# Nanobody variants against a Corynebacterium IrrE N-terminal-like domain protein

The starting design was a nanobody (VHH) that sat with all three CDR loops against a mostly helical surface of its target, an IrrE N-terminal-like domain-containing protein from Corynebacterium. All structures and outcomes here were computed by prediction, and none was measured. Residues are numbered sequentially along each chain, not by an antibody scheme.

Target, possibly one domain of the protein: MGWLSPRAKGGWFPQHDLILLAPGLHPVEELCTLAHELGHATLGHTTHENGWFAQRQERAADRWAARMLISPVEYELAERLHGTHLGGIAHELGVTTHILATWQGLYERTHVRRPAPPPPMR

Starting nanobody: EVQLVESGGGLVQPGGSLTLSCAASGFTGRIPYMAWYRQAPGKKRELVAGIFDDGSTFYMDSVKGRFTISRDNAKNSVYLQMNSLRAEDTAVYYCATYYFIGRPGGGREYYLLWGQGTLVTVSS

Predicted structure:
Amino acid sequence: MGWLSPRAKGGWFPQHDLILLAPGLHPVEELCTLAHELGHATLGHTTHENGWFAQRQERAADRWAARMLISPVEYELAERLHGTHLGGIAHELGVTTHILATWQGLYERTHVRRPAPPPPMR
Amino acid sequence: EVQLVESGGGLVQPGGSLTLSCAASGFTGRIPYMAWYRQAPGKKRELVAGIFDDGSTFYMDSVKGRFTISRDNAKNSVYLQMNSLRAEDTAVYYCATYYFIGRPGGGREYYLLWGQGTLVTVSS
């Protein structure tokens, strides 16, 4: 709102203990943006001019949001219903495809022996 | 009514140990994340450790190797085992959780719930 850049969906402002969200976001996008900014707040992230640190913080906030919004049980059920259709899974879970993809990366890292996924159906 | 109830704080000598406990009650759904924060006099409240219901953990650097967070999902309880305590660990320790309530149409409301805090004093 007041301090957001024109294209930003949200921001965490540690000097004020404040989260801002852009007006007019779709409800699912609003939720994922809020969870992402809560990740920044929870992890104590600060403003960095160094792009490497900023990118690390963004990834950590995404991972935090993904764990917050998606449970393994709910994911496995949605995958059974929709197969590899990411849009269908994301819709079922009420998250953006970006957050879903983030979560899948976390899931794959914690899976010791998982067969390669089948090729996508056409 | 949803509540977090903390216990285990007290006075301990440097090098000593304490276990903090926090029980969540009144929740009707998933509690994805539980955490311990602390606030020393004159400082901001800061994350000490957090744990997700999948077992993933986070620690502040100064407590790594000394503190261990764990949770019992069936009891909705989180624990902080604090070993090798130092004077700098003196603070009020708070249990916290995030809770989202879904609405028709895809929105969810966010709540941050805090316990009342338990004092840990590390003094010789």

In CDR1, Arg30 hydrogen-bonded to the backbone of target Arg67, Met68 and Ile70, while Tyr33 lay against target Thr42, Trp64 and Met68. In CDR2, Phe52 covered target Trp64, Arg67 and Met68, and the same arginine formed a salt bridge with binder Asp54 and a hydrogen bond with binder Ser56. CDR3 spread over target Leu31, Leu34, Leu38, Trp64 and Met68, with its Tyr98 hydrogen-bonded to target Thr42.

Each variant carried mutations in the nanobody and was compared with the working design, the best one up to that point.

1. Mutating phenylalanine 52 to tyrosine, glycine 106 to valine and glycine 107 to tyrosine reduced predicted binding. Phe52 had been well packed, whereas in CDR3 Gly106 only grazed target Pro27 and Gly107 had no consistent contact. The variant could not be placed reliably, so contacts did not show whether the added hydroxyl or the lost glycine flexibility mattered.

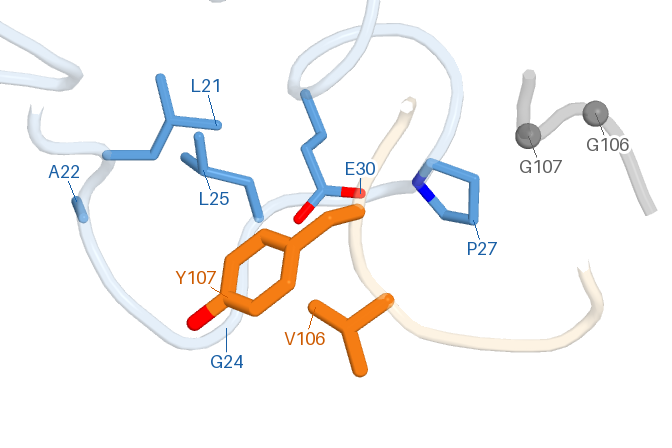
Glycine 107 to tyrosine and glycine 106 to valine, overlaid on the earlier design's pose, with old side chains gray, new ones orange and target residues, including Leu25, Pro27 and Glu30, blue. Here and below, any dashes link polar atoms that lie close in one sampled model; a bond that most other predictions lack is treated as absent in the text.

2. Serine 56 to leucine, phenylalanine 100 to tyrosine and tyrosine 110 to methionine improved predicted binding, giving a new working design. In CDR3, Met110 kept the tyrosine's contacts with target Leu34 and Leu38 and also reached Leu31, Ala35 and Met68. A flexible nonpolar chain may fit this hydrophobic patch better than a rigid ring, though it was not tested alone. Meanwhile, Leu56 gave up the hydrogen bond to target Arg67, Tyr100 only brushed the target, and Tyr33 left target Thr42.

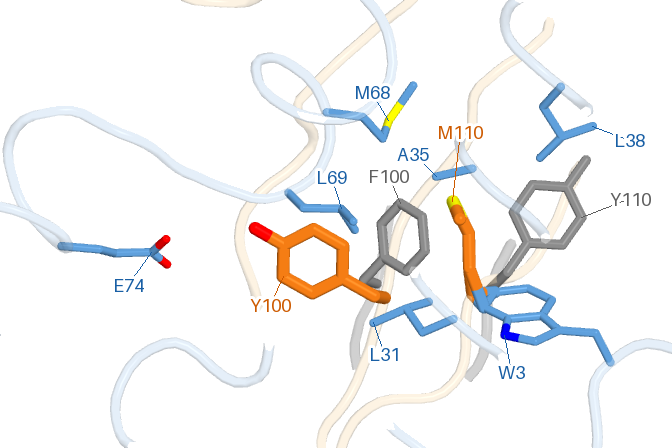
Tyrosine 110 to methionine and phenylalanine 100 to tyrosine, near target Leu31, Ala35, Leu38, Met68 and Leu69.

3. With tyrosine 33 mutated to isoleucine, the nanobody was expected to be a much weaker binder. The CDR1 ring had rested on target Trp64 and Met68, and no dependable pose emerged without it. A shorter, branched side chain probably could not supply the same broad surface.

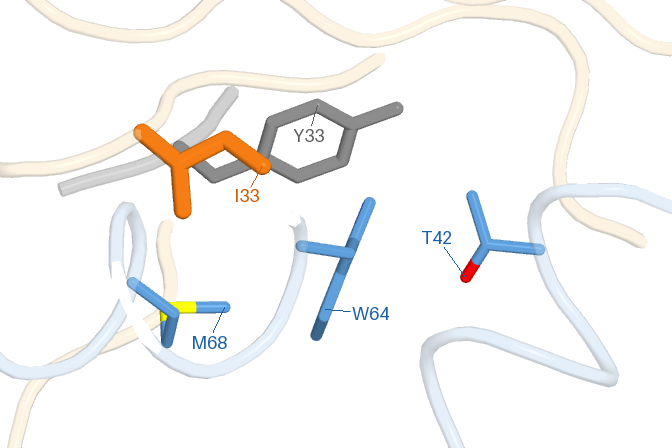
Tyrosine 33 to isoleucine, with target Thr42, Trp64 and Met68.

4. Changing phenylalanine 58 to aspartate improved predicted binding and was carried forward. This CDR2 position kept its contact with target Leu43 but lost Trp64, and binder Tyr33 returned to target Thr42. Negative charge near target Arg67 may have helped, but Asp58 formed no salt bridge here, so the explanation remained uncertain.

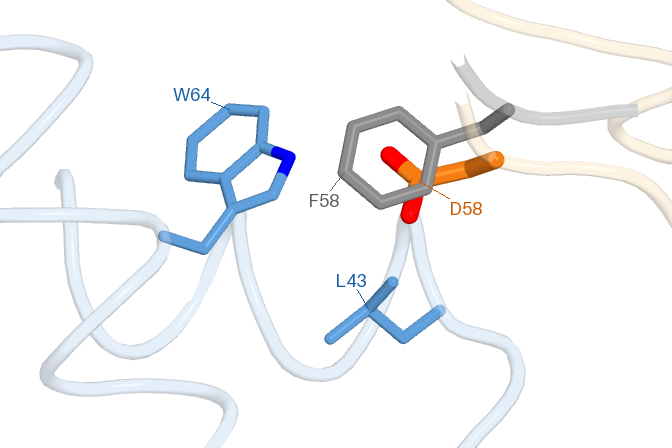
Phenylalanine 58 to aspartate, with target Leu43 and Trp64.

5. Reverting leucine 56 to serine gave a variant expected to be a stronger binder, which became the working design. Both residues lay against target Arg67, but only serine's hydroxyl could hydrogen-bond to it. This suggested that variant 2 had owed its gain to one or both CDR3 mutations.

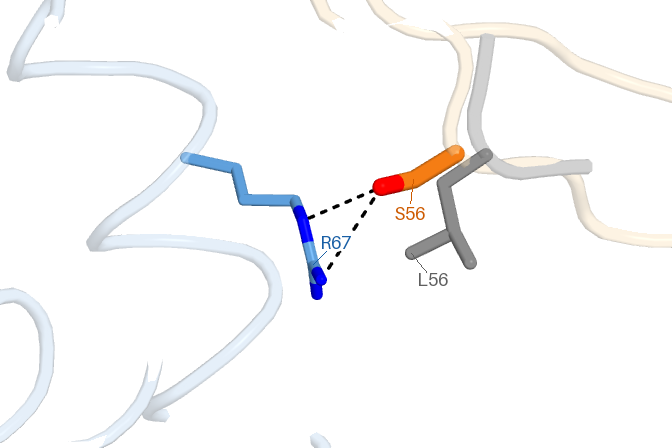
Leucine 56 to serine, beside target Arg67.

6. Tyrosine 98 to tryptophan left predicted binding essentially unchanged, and tyrosine was retained. Either CDR3 ring contacted target Leu38, Trp64 and Met68, so the larger one apparently fitted without finding new partners.

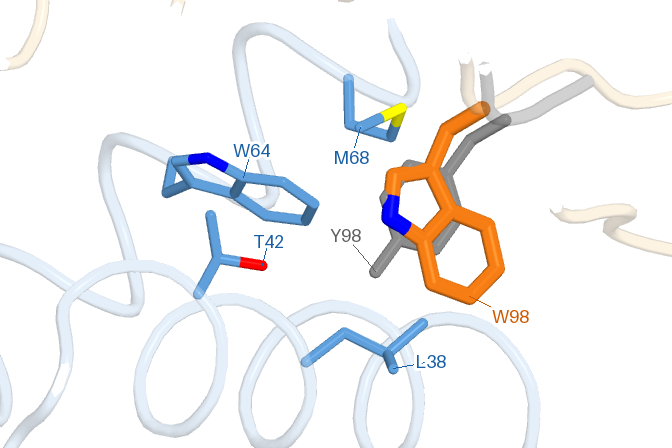
Tyrosine 98 to tryptophan, with target Leu38, Thr42, Trp64 and Met68.

7. Tyrosine 33 to valine sharply reduced predicted binding. Tyrosine had spanned target Thr42, Trp64 and Met68, whereas valine, presumably too short, scarcely reached the methionine. CDR2 contacts changed too, as the salt bridge to target Arg67 passed from binder Asp54 to Asp58.

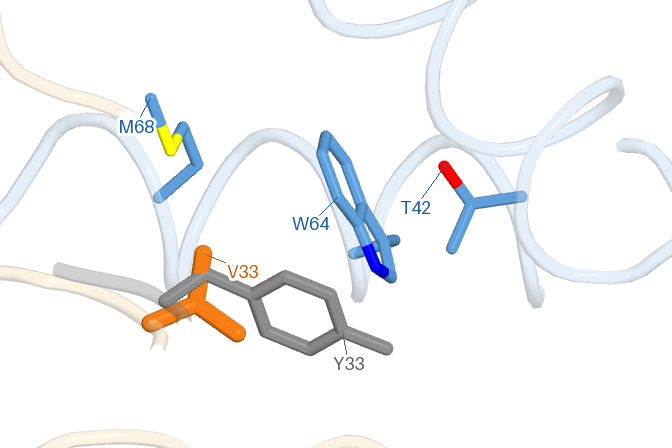
Tyrosine 33 to valine, with target Thr42, Trp64 and Met68.

8. After mutation of serine 56 to threonine, predicted binding was about the same, and serine stayed. Threonine preserved both the packing and the hydrogen bond with target Arg67. Together with the leucine result, this pointed to a small hydroxyl side chain as the useful feature.

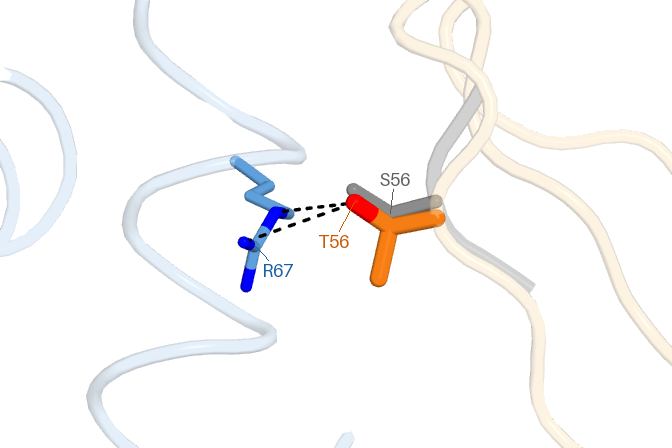
Serine 56 to threonine, beside target Arg67.

9. The variant combining phenylalanine 52 to leucine with methionine 110 to leucine was expected to be a far weaker binder. Leu52 still met target Arg67 but no longer Trp64 or Met68, while Leu110 exchanged target Leu31 and Leu38 for Leu34. A salt bridge from framework Lys44 to target Asp17 also disappeared. Both replacements were hydrophobic, so shape probably mattered, but their effects could not be separated.

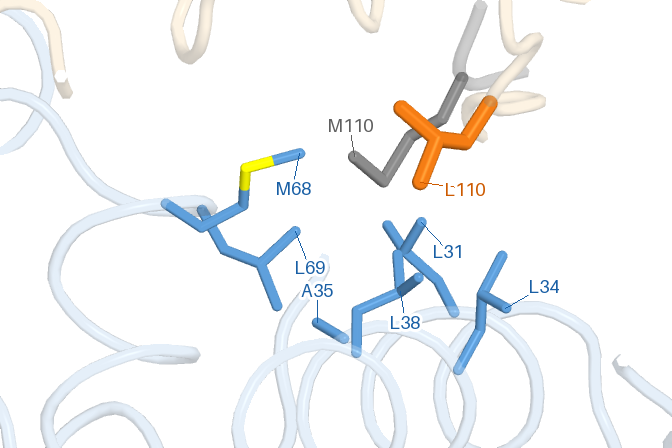
Methionine 110 to leucine, among target Leu31, Leu34, Leu38 and Met68.

10. Phenylalanine 52 to threonine, on its own, greatly reduced predicted binding. The prediction settled on no reliable placement. A small polar residue likely could not replace a ring that had lain across target Trp64, Arg67 and Met68.

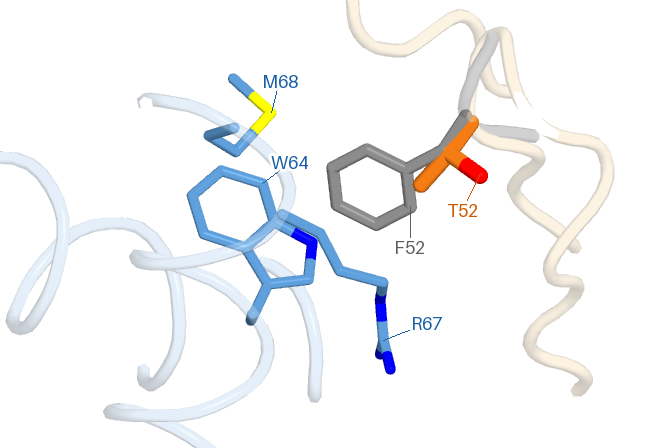
Phenylalanine 52 to threonine, with target Trp64, Arg67 and Met68.

11. With tyrosine 33 to leucine and arginine 108 to lysine, predicted binding fell steeply. Leu33 held on to target Trp64 and Met68 but missed Thr42. In CDR3, Lys108 kept arginine's hydrogen bonds to the backbone of target Leu69 and Leu93 but lost its packing against Leu69. The earlier aliphatic replacements made position 33 a plausible cause, without excluding the lysine.

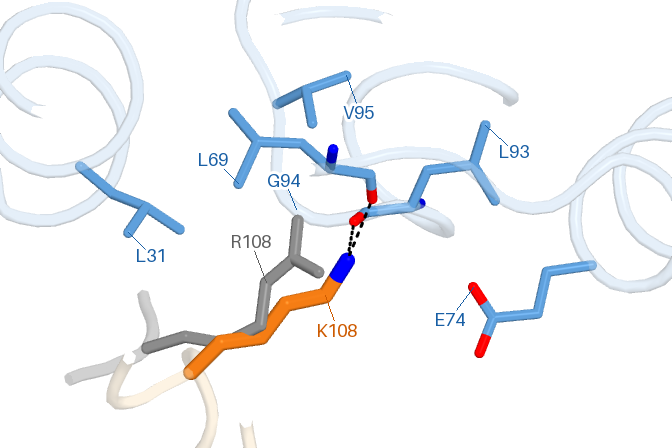
Arginine 108 to lysine, near target Leu31, Leu69, Leu93 and Gly94.

12. Glycine 29 to phenylalanine and tyrosine 98 to histidine improved predicted binding, and both entered the working design. The smaller, polar ring of His98 gave up target Leu38, stayed against Trp64 and Met68, and made a hydrogen bond to Thr42 that the tyrosine had by then lost. Binder Arg108 gained a hydrogen bond to the backbone of target Gly94, and binder Tyr100 settled against target Met68 as binder Tyr33 left it. Position 29 in CDR1 had no persistent target contact before or after, but could have influenced loop shape, so neither mutation could be credited alone.

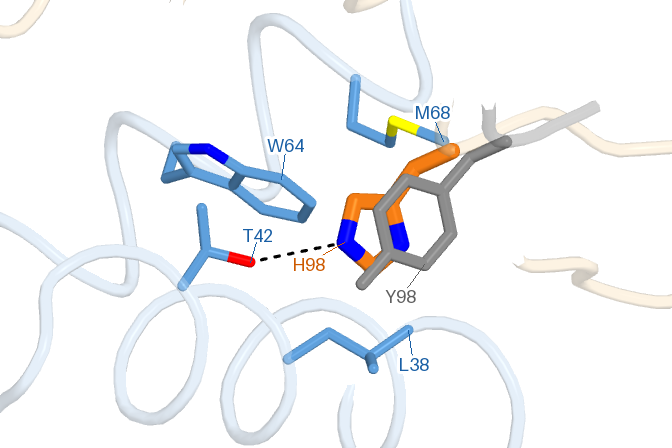
Tyrosine 98 to histidine, with target Leu38, Thr42, Trp64 and Met68.

13. Phenylalanine 52 to aspartate, arginine 108 to lysine and methionine 110 to leucine produced a variant expected to be a much weaker binder. Its pose was too uncertain for contacts to be read. Placing a charge against target Trp64 and Met68 was plausibly costly, though the CDR3 mutations also altered residues that had covered the target's leucines.

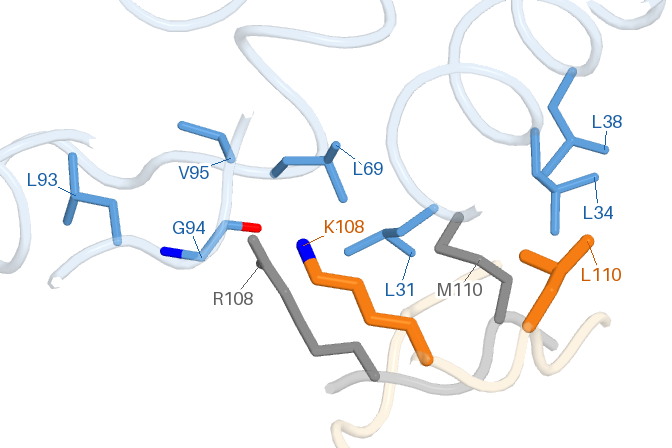
Arginine 108 to lysine and methionine 110 to leucine, overlaid on the earlier design's pose, near target Leu31, Leu34, Leu38, Leu69 and Leu93.

14. Arginine 30 to alanine, tyrosine 33 to tryptophan and arginine 108 to tyrosine caused a large reduction in predicted binding. The nanobody shifted, Ala30 made no lasting contact, and Tyr108 retained only target Leu31. Trp33 kept tyrosine's contacts with target Thr42 and Trp64. Loss of the arginines' hydrogen bonds to the target backbone was therefore a likely, though unisolated, cause.

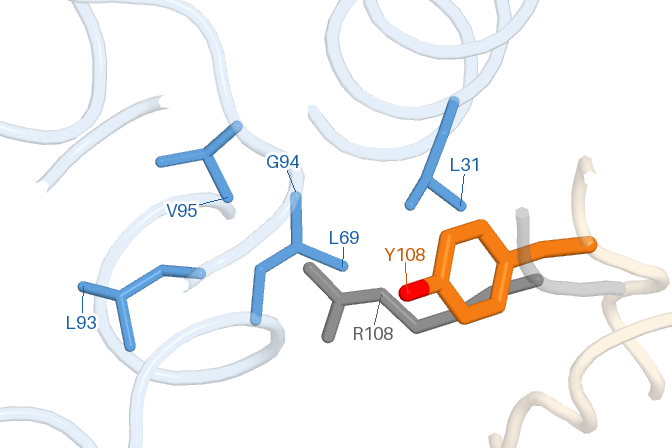
Arginine 108 to tyrosine, near target Leu31, Leu69, Leu93 and Gly94.

15. Arginine 30 to lysine reduced predicted binding. Lysine lost the hydrogen bonds to the backbone of target Arg67 and Met68 and only skimmed Ser71, and binder Asp54 lost its salt bridge. Since the charge was conserved, arginine's advantage probably lay in its reach and its guanidinium group, which can bridge neighboring carbonyls.

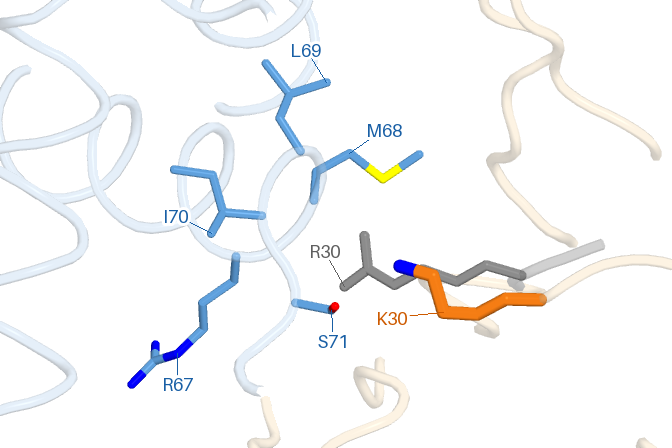
Arginine 30 to lysine, along target Arg67 to Ser71.

16. With aspartate 54 to glutamine and tyrosine 100 to phenylalanine, the nanobody was expected to be a weaker binder. Neutral Gln54 touched target Pro72 instead of pairing with Arg67, which turned to binder Asp58. Phe100 added a contact with target Leu31, but binder His98 lost its hydrogen bond to target Thr42. The new contacts apparently did not offset the losses, and either mutation could have been responsible.

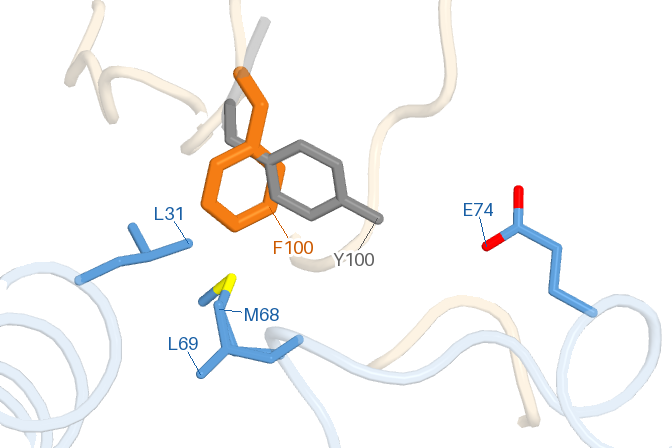
Tyrosine 100 to phenylalanine, with target Leu31, Met68, Leu69 and Glu74.

The best design overall was variant 12, which had a confidently predicted interface and was expected to be a much stronger binder than the start. It carried glycine 29 to phenylalanine, phenylalanine 58 to aspartate, tyrosine 98 to histidine, phenylalanine 100 to tyrosine and tyrosine 110 to methionine.

Final nanobody: EVQLVESGGGLVQPGGSLTLSCAASGFTFRIPYMAWYRQAPGKKRELVAGIFDDGSTDYMDSVKGRFTISRDNAKNSVYLQMNSLRAEDTAVYYCATHYYIGRPGGGREMYLLWGQGTLVTVSS

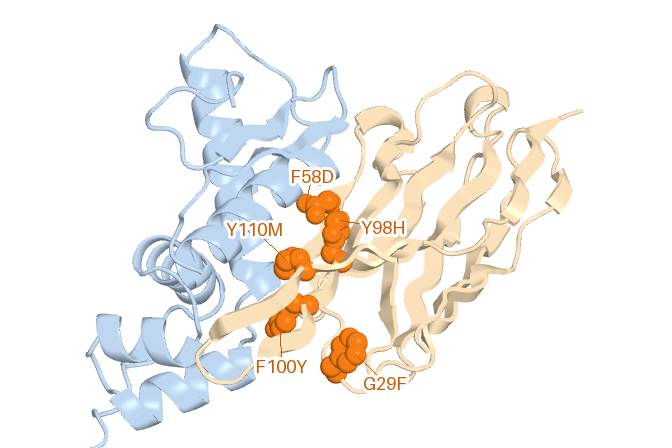
The final complex, with the target pale blue, the nanobody pale orange and side chains that differ from the start as orange spheres.

Against this target, the predictions favored rings around its Trp64 and Met68, supplied by binder Phe52, Tyr33 and position 98, where histidine also hydrogen-bonded to target Thr42. They favored arginine at binder position 30 for bonding to the target backbone, serine or threonine at 56, and aspartate over phenylalanine at 58. On evidence from combined mutations only, they also favored binder Asp54 opposite target Arg67, binder Arg108 against the target backbone, and a flexible binder Met110 on the leucine-rich patch. They argued against aliphatic residues at binder position 33, lysine at 30 and leucine at 56, and against replacing Phe52, since every variant lacking it had reduced predicted binding.